# Designing a minibinder against an OmpR/PhoB-type domain

The target was an OmpR/PhoB-type domain-containing protein from the Terrabacteria group.

Target sequence: MELDPAAREVHKAGKPVELTYKEFELLKLLFSRRGVALTRDEILQAVWDYDYTGETRTVDMHVKALRQKLGEDIITTVRGVGYKMV

Starting binder sequence: SKLTKKQVEKIFKKHKKKAMKAFRKKAKKLVKVAKRKKMPKESLIENATDLLMGAVLDLTKDEVPEDNIDYLNILREIAKKHAVAVLKELMQ

This is the structural model for those sequences.
């Protein structure tokens, strides 16, 4: 996977991959914090940024979408904590 | 396991009234926050889509597993359409 945060582009095996706005923001967040596990609440606040009326399930659904598009190993689940990119 | 768009639309229609009622309550709060924070339009649309998806998923978890990727992908398309319509109403 090749990520260009400034251009808002992501490639898999040299081919561009289309992401939604939130999918890209989630990927960018985890990439900027590589090696650090972020909680679902931290991710929700950073990417969805509204009074936490949203649900942490929303984070899980977007992680699932990213794995489908970019590979199952792109994001690590840290059980009891949340998610990270290594 | 494999769901068609037609099947997901039928499931959505079955629960639409209750899901939209729950969604509208949260959407009113979302619009207030979006105006206050000058939320980007695409972010607002996707936040609203996620809220409507959540409302439908609460009602359908005994019918379709919440981790069924075909269901999630198709439902997101349907939810976006209805969420955008409500946002247009609330932003007026």
């Amino acid at each position: 996977m090749e990520l260009d945060p400034a251009a808002r582009e992501v490639h898999k095996a040299g081919k561009p991959v289309e992401l939604t706005y939130k999918e890209f923001e989630l990927l960018k967040l985890l990439f900027s914090r590589r090696g650090v596990a972020l909680t679902r609440d931290e991710i929700l606040q950073a990417v969805w940024d509204y009074d936490y009326t949203g649900e942490t399930r929303t984070v899980d659904m977007h992680v699932k979408a990213l794995r489908q598009k970019l590979g199952e190993d792109i994001i690590t689940t840290v059980r009891g904590v949340g998610y990270k990119m290594v | 396991s494999k769901l068609t768009k037609k099947q997901v639309e039928k499931i959505f229609k079955k629960h639409k009234k209750k899901a939209m009622k729950a969604f509208r309550k949260k959407a009113k709060k979302l619009v207030k926050v979006a105006k206050r924070k000058k939320m980007p339009k695409e972010s607002l649309i996707e936040n609203a889509t996620d809220l409507l998806m959540g409302a439908v998923l609460d009602l359908t978890k005994d019918e379709v597993p919440e981790d069924n990727i075909d269901y999630l992908n198709i439902l997101r398309e349907i939810a976006k359409k209805h969420a955008v319509a409500v946002l247009k109403e609330l932003m007026q």

All structures and outcomes described here came from computational prediction, not measurement, and real binding may differ.

## p.Ser43Ala

Ser43, in the binder's second helix, lay against the target's Tyr21 and hydrogen-bonded to its Lys22. With alanine there, predicted affinity decreased sharply from that of the starting design. The variant could not be placed reliably on the target. Alanine is essentially serine without its hydroxyl, so the bond to Lys22 was probably an important anchor.

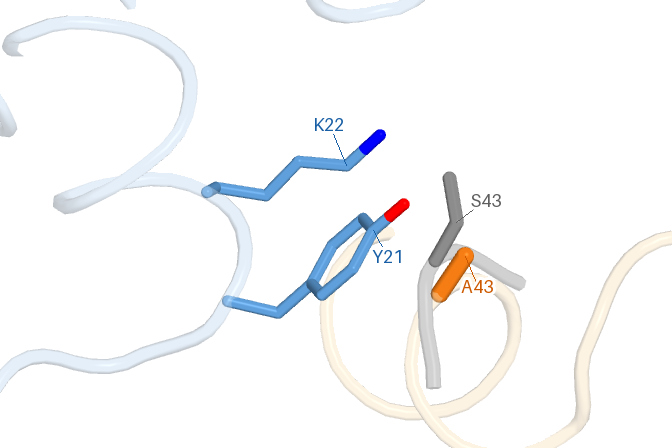
The p.Ser43Ala site beside target Tyr21 and Lys22, with the old side chain gray, the new one orange and target residues blue. These views use one predicted model apiece and draw its polar contacts as dashes; the text follows the consensus of the predictions, so the two can differ.

## p.Lys37Tyr

The binder's loop residue Lys37 formed a salt bridge with target Asp49. Computed binding went down when tyrosine took its place. The ring found no consistent partner, and an uncharged side chain presumably could not replace lysine's attraction to the carboxylate.

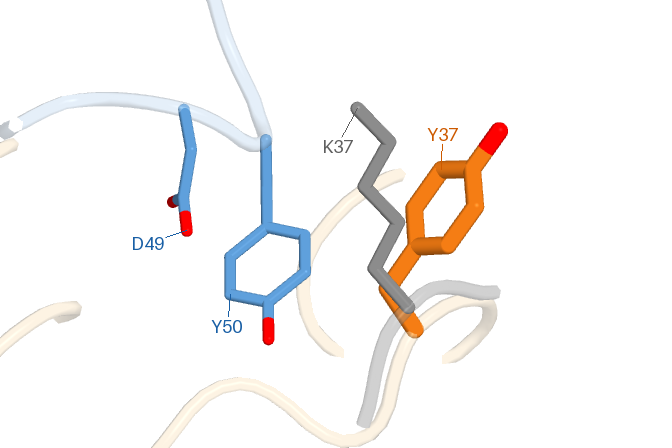
The p.Lys37Tyr replacement near target Asp49 and Tyr50.

## p.Asp50Asn and p.Asp67Ala

In the binder's second helix, Asp50 hydrogen-bonded to target Trp48 and touched Thr58, while the backbone of binder loop residue Asp67 bonded to target Lys64. Replacing both made the modelled interface deteriorate severely, leaving no trustworthy binding arrangement. Each replacement removed a negative charge, but their effects could not be separated.

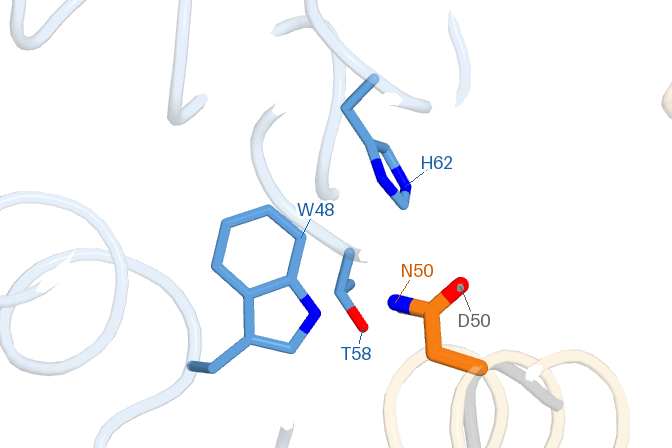
The p.Asp50Asn replacement, superimposed on the earlier design's pose, with target Trp48, Thr58 and His62.

## p.Leu51Gln and p.Ile69Gln

Leu51, in the binder's second helix, only grazed target Tyr50; Ile69, in its third, rested against target Lys64 and Gln68. Predicted affinity was essentially unchanged by the two glutamines, and the starting design remained the running best. Binder Gln51 brushed target Tyr52, and binder Gln69 kept only the contact with Gln68. Both sites seemed to tolerate a neutral polar group.

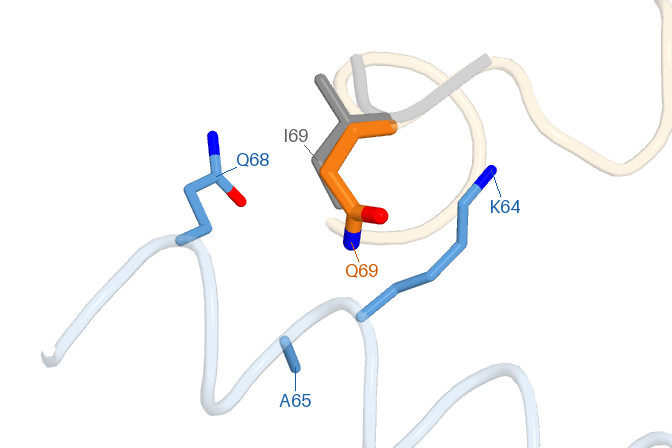
The p.Ile69Gln replacement beside target Lys64, Ala65 and Gln68.

## p.Glu66Tyr

From a binder loop, Glu66 made a salt bridge with target Arg57. Tyrosine at this position decreased predicted affinity. It still lay against the arginine, but that contact was apparently a poor substitute for pairing opposite charges.

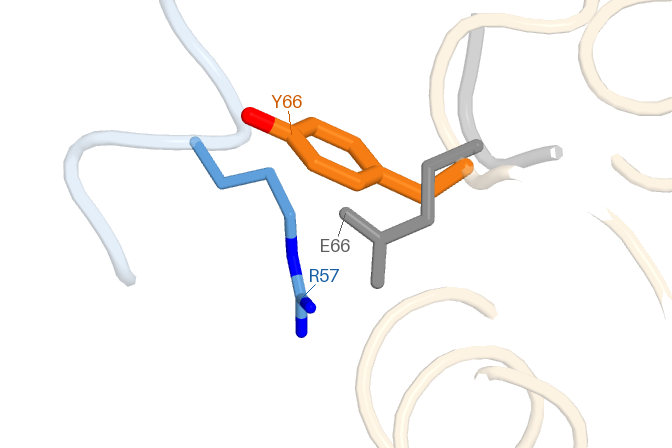
The p.Glu66Tyr replacement next to target Arg57.

## p.Arg36Lys and p.Asn47Asp

Arg36, in the binder's first helix, had marginal contact with target Asp51. Asn47, in its second, hydrogen-bonded to target Lys22 and the backbone of Trp48. Computed binding stayed about level, and the pair was not kept.

Binder Lys36 had no lasting contact, while binder Asp47 formed a salt bridge with Lys22 and hydrogen bonds with target Trp48 and Tyr52. Elsewhere, the binder's Asp50 and Asn73 lost their bonds to the target's Trp48 and Gln68, respectively. Gains and losses may have cancelled.

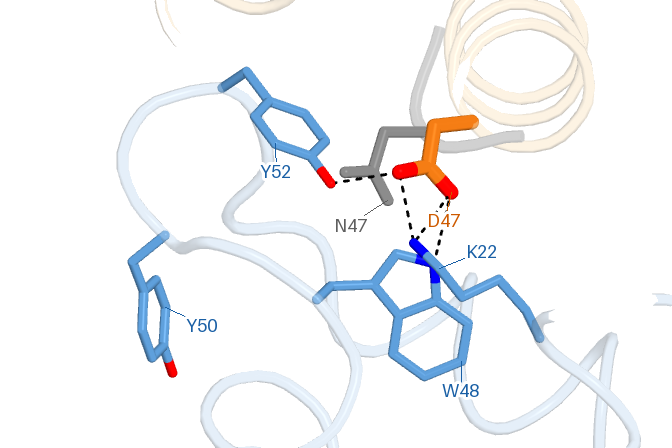
The p.Asn47Asp replacement among target Lys22, Trp48, Tyr50 and Tyr52.

## p.Leu57Met

Leu57, in the binder's second helix, sat against target Arg57 and Met61. The modelled interface neither improved nor deteriorated appreciably with methionine, so leucine stayed. Methionine touched the same residues, suggesting that either hydrophobic side chain could serve.

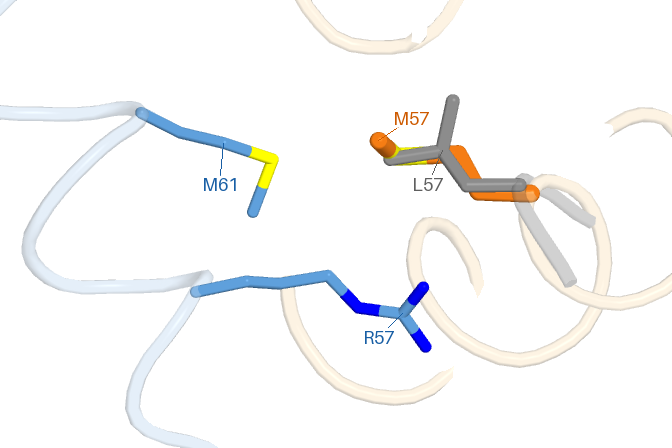
The p.Leu57Met replacement facing target Arg57 and Met61.

## p.Val33His and p.Met39His

Val33, in the binder's first helix, contacted target Tyr50, and binder loop residue Met39 skimmed target Trp48 and Asp49. With histidine at both positions, predicted affinity increased, and this variant became the running best.

Binder His33 hydrogen-bonded to target Asp51, and binder His39 to target Asp49, although binder Lys26 lost its salt bridge with target Glu55. Hydrogen-bond donors plausibly suited this acidic loop better than hydrophobic groups did, but neither histidine could be credited alone.

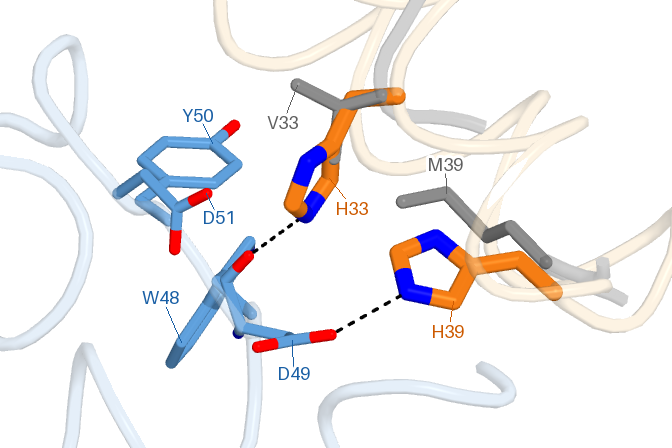
The p.Val33His and p.Met39His replacements along target Trp48, Asp49, Tyr50 and Asp51.

## p.Glu42Ile and p.Glu46Asp

Both glutamates belonged to the binder's second helix. Glu42 touched target Tyr21, while Glu46 lay along target Thr20, Tyr21 and Lys22 and hydrogen-bonded to the backbone of the latter two. Computed binding went down steeply relative to the running best.

Binder Ile42 still met Tyr21, but binder Asp46 held only Lys22. Aspartate is one methylene shorter than glutamate and may have lacked the reach, though the isoleucine could also have contributed.

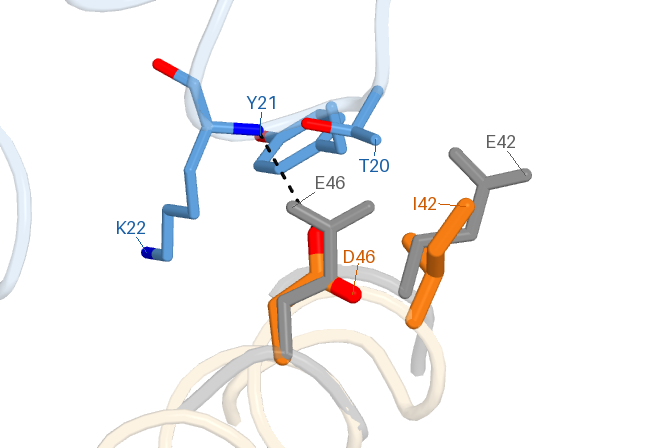
The p.Glu42Ile and p.Glu46Asp replacements beside target Thr20, Tyr21 and Lys22.

## p.Gly54Leu

In the running best, Gly54 of the binder's second helix made only faint contact with target Glu55 and Arg57. Leucine improved the modelled interface and was carried forward with the histidines. Its side chain settled against both residues, while binder Leu57 lost contact with target Arg57 and Met61. Leucine probably filled space that glycine left empty, and its greater helix propensity may have helped.

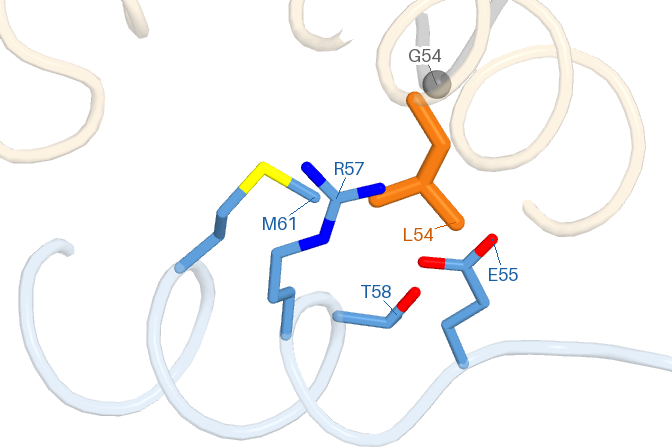
The p.Gly54Leu replacement with target Glu55, Arg57, Thr58 and Met61.

## p.Lys37His and p.Asp67Arg

Of these binder loop residues, Lys37 still paired with target Asp49, and Asp67 now only brushed target Lys64. Together the replacements decreased predicted affinity. Binder His37 made no persistent contact, and binder Arg67 remained peripheral. Losing the salt bridge would fit the earlier tyrosine result, although placing a positive charge near Lys64 might also have hurt.

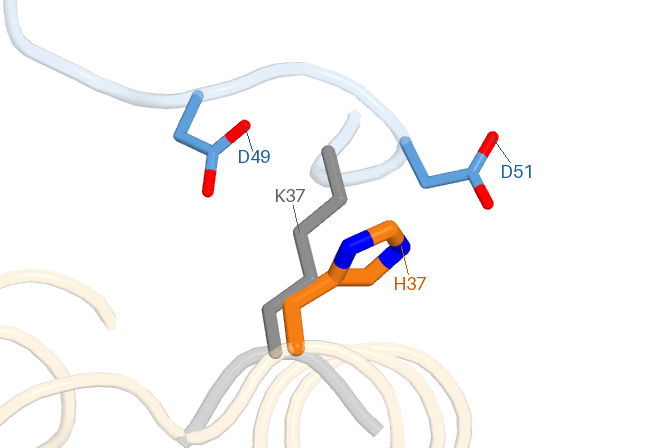
The p.Lys37His replacement near target Asp49 and Asp51.

## p.Asn47Leu

The binder's Asn47 hydrogen-bonded to target Lys22 in the running best. A large drop in computed binding followed its replacement by leucine. The new side chain leaned on target Trp48 and Tyr50 but could not bond to the lysine, and binder Glu46 lost its side-on contact with target Tyr21. Since aspartate had been tolerated, the site probably needed a hydrogen-bond acceptor.

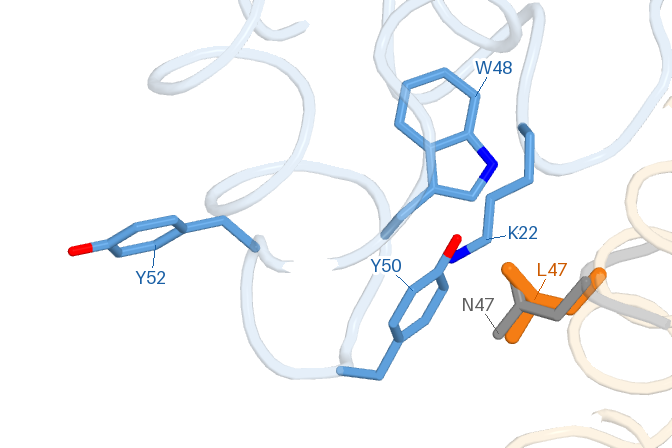
The p.Asn47Leu replacement among target Lys22, Trp48, Tyr50 and Tyr52.

## p.Asp67Glu and p.Ile69Glu

The binder's Asp67 lay at the edge of target Lys64, and its Ile69 rested on target Lys64 and Gln68. With two glutamates, the modelled interface deteriorated markedly. Yet the backbone of binder Glu67 bonded to Lys64, and binder Glu69 kept isoleucine's contacts while adding a hydrogen bond to Gln68. The contacts did not explain the loss.

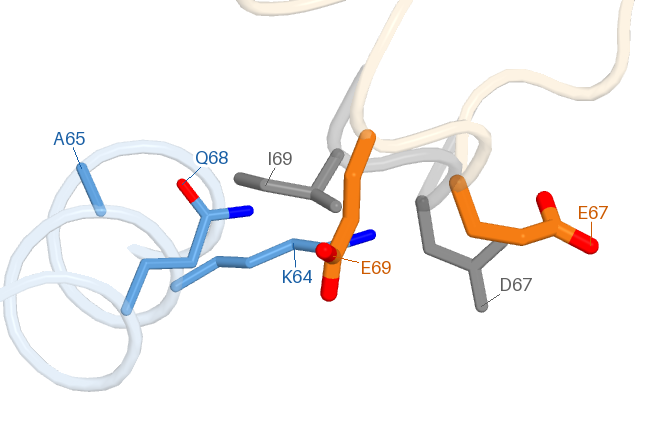
The p.Asp67Glu and p.Ile69Glu replacements beside target Lys64, Ala65 and Gln68.

## p.His39Phe and p.Asn47Trp

Binder His39 lay against target Asp49, and binder Asn47 bonded to target Lys22. Predicted affinity decreased greatly in this variant. Binder Phe39 still touched Asp49, while binder Trp47 spread over target Lys22, Trp48 and Asp49 without the hydrogen bond. As with leucine at position 47, broader contact seemed unable to replace a polar partner, though the phenylalanine's share was unknown.

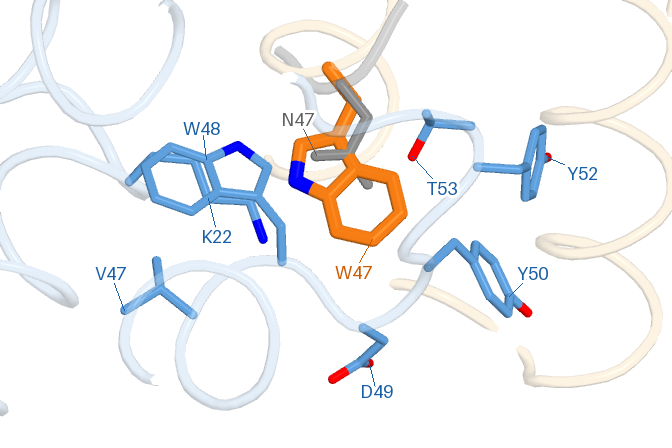
The p.Asn47Trp replacement with target residues including Lys22, Trp48 and Asp49.

## p.His33Arg and p.Glu46Asp

By this stage binder His33 hydrogen-bonded to target Asp49, and binder Glu46 still spanned target Thr20, Tyr21 and Lys22. Computed binding went down with the two replacements.

Binder Arg33 formed a salt bridge with target Asp51. Binder Asp46 retained the backbone bonds but lay against Lys22 alone, and binder Asn47 lost its bond to that lysine. Shortening residue 46 was again a plausible cause, although it was never tested by itself.

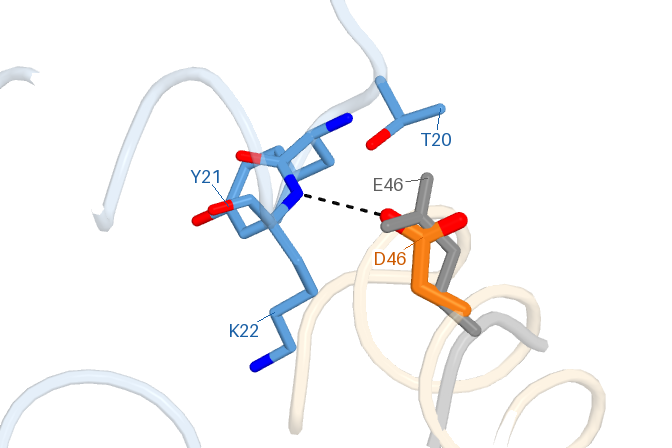
The p.Glu46Asp replacement beside target Thr20, Tyr21 and Lys22.

## p.Leu30Met

Leu30, in the binder's first helix, contacted target Tyr52 in the running best. Methionine increased predicted affinity, making this variant the running best. It kept the Tyr52 contact, while new hydrogen bonds linked the backbone of binder Lys26 to target Thr53 and binder His39 to target Asp51. Binder Pro40 also reached target Tyr21. The flexible, unbranched side chain may have let the surfaces settle together more closely.

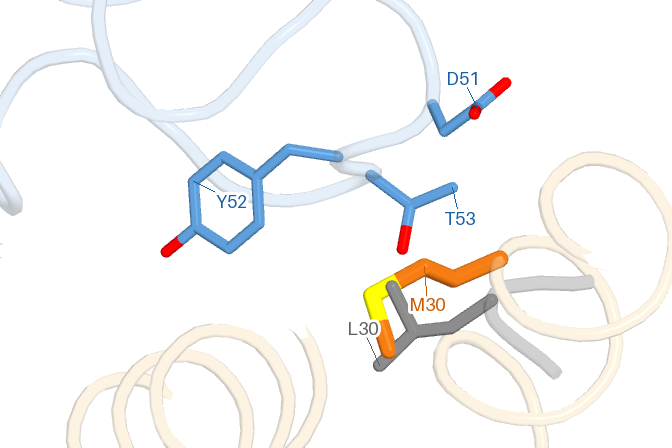
The p.Leu30Met replacement near target Asp51, Tyr52 and Thr53.

## p.Arg76Leu

Arg76, in the binder's third helix, lightly touched target Met61 and His62. The modelled interface deteriorated with leucine, which had no regular contact with the target. Such faint original contacts explained little, though arginine's reach or charge may have mattered.

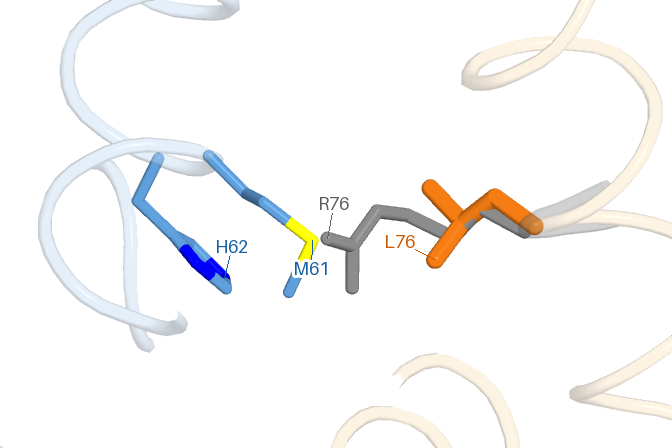
The p.Arg76Leu replacement near target Met61 and His62.

## The resulting design

The best design overall carried p.Leu30Met, p.Val33His, p.Met39His and p.Gly54Leu. Its predicted affinity had increased greatly over the start, and its interface was modelled with confidence.

Final binder sequence: SKLTKKQVEKIFKKHKKKAMKAFRKKAKKMVKHAKRKKHPKESLIENATDLLMLAVLDLTKDEVPEDNIDYLNILREIAKKHAVAVLKELMQ

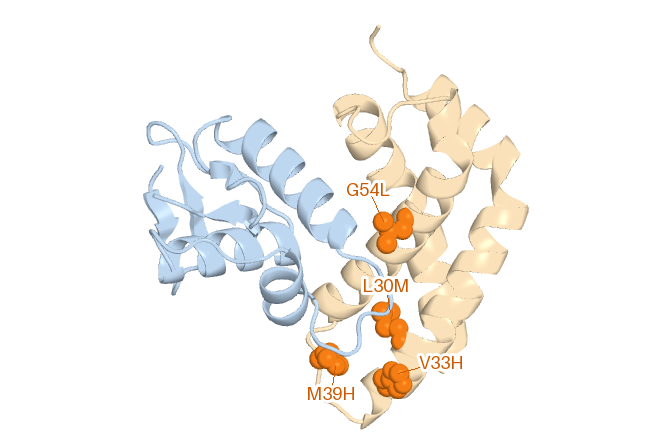
The whole final complex, with the target pale blue, the binder pale orange and side chains that differ from the start shown as orange spheres.

## What the predictions favored

Around target Tyr21, Lys22 and Trp48, the predictions favored precise polar contacts from the binder's second helix. Single replacements supported serine at 43 and a hydrogen-bond acceptor at 47, where asparagine was retained and aspartate tolerated. Paired replacements suggested keeping binder Glu46 and Asp50.

The target's loop from Asp49 to Glu55 was best matched by binder histidines at 33 and 39, lysine at 37 and methionine at 30 against target Tyr52. In the final model, binder Lys37 bonded to target Tyr50 instead of Asp49, so its role may have extended beyond charge pairing. Near target Arg57 and Met61, the predictions favored leucine at binder position 54, glutamate at 66 and arginine at 76, with either leucine or methionine at 57.

The changes to avoid, on these predictions, were removing the binder's hydroxyl at 43, putting large hydrophobic groups at 47, trading the charges at 37, 66 or 76 for neutral side chains, and introducing glutamate at both 67 and 69. Shortening binder Glu46 also looked risky. Added contact did not reliably raise computed binding, particularly when it cost a hydrogen bond to target Lys22.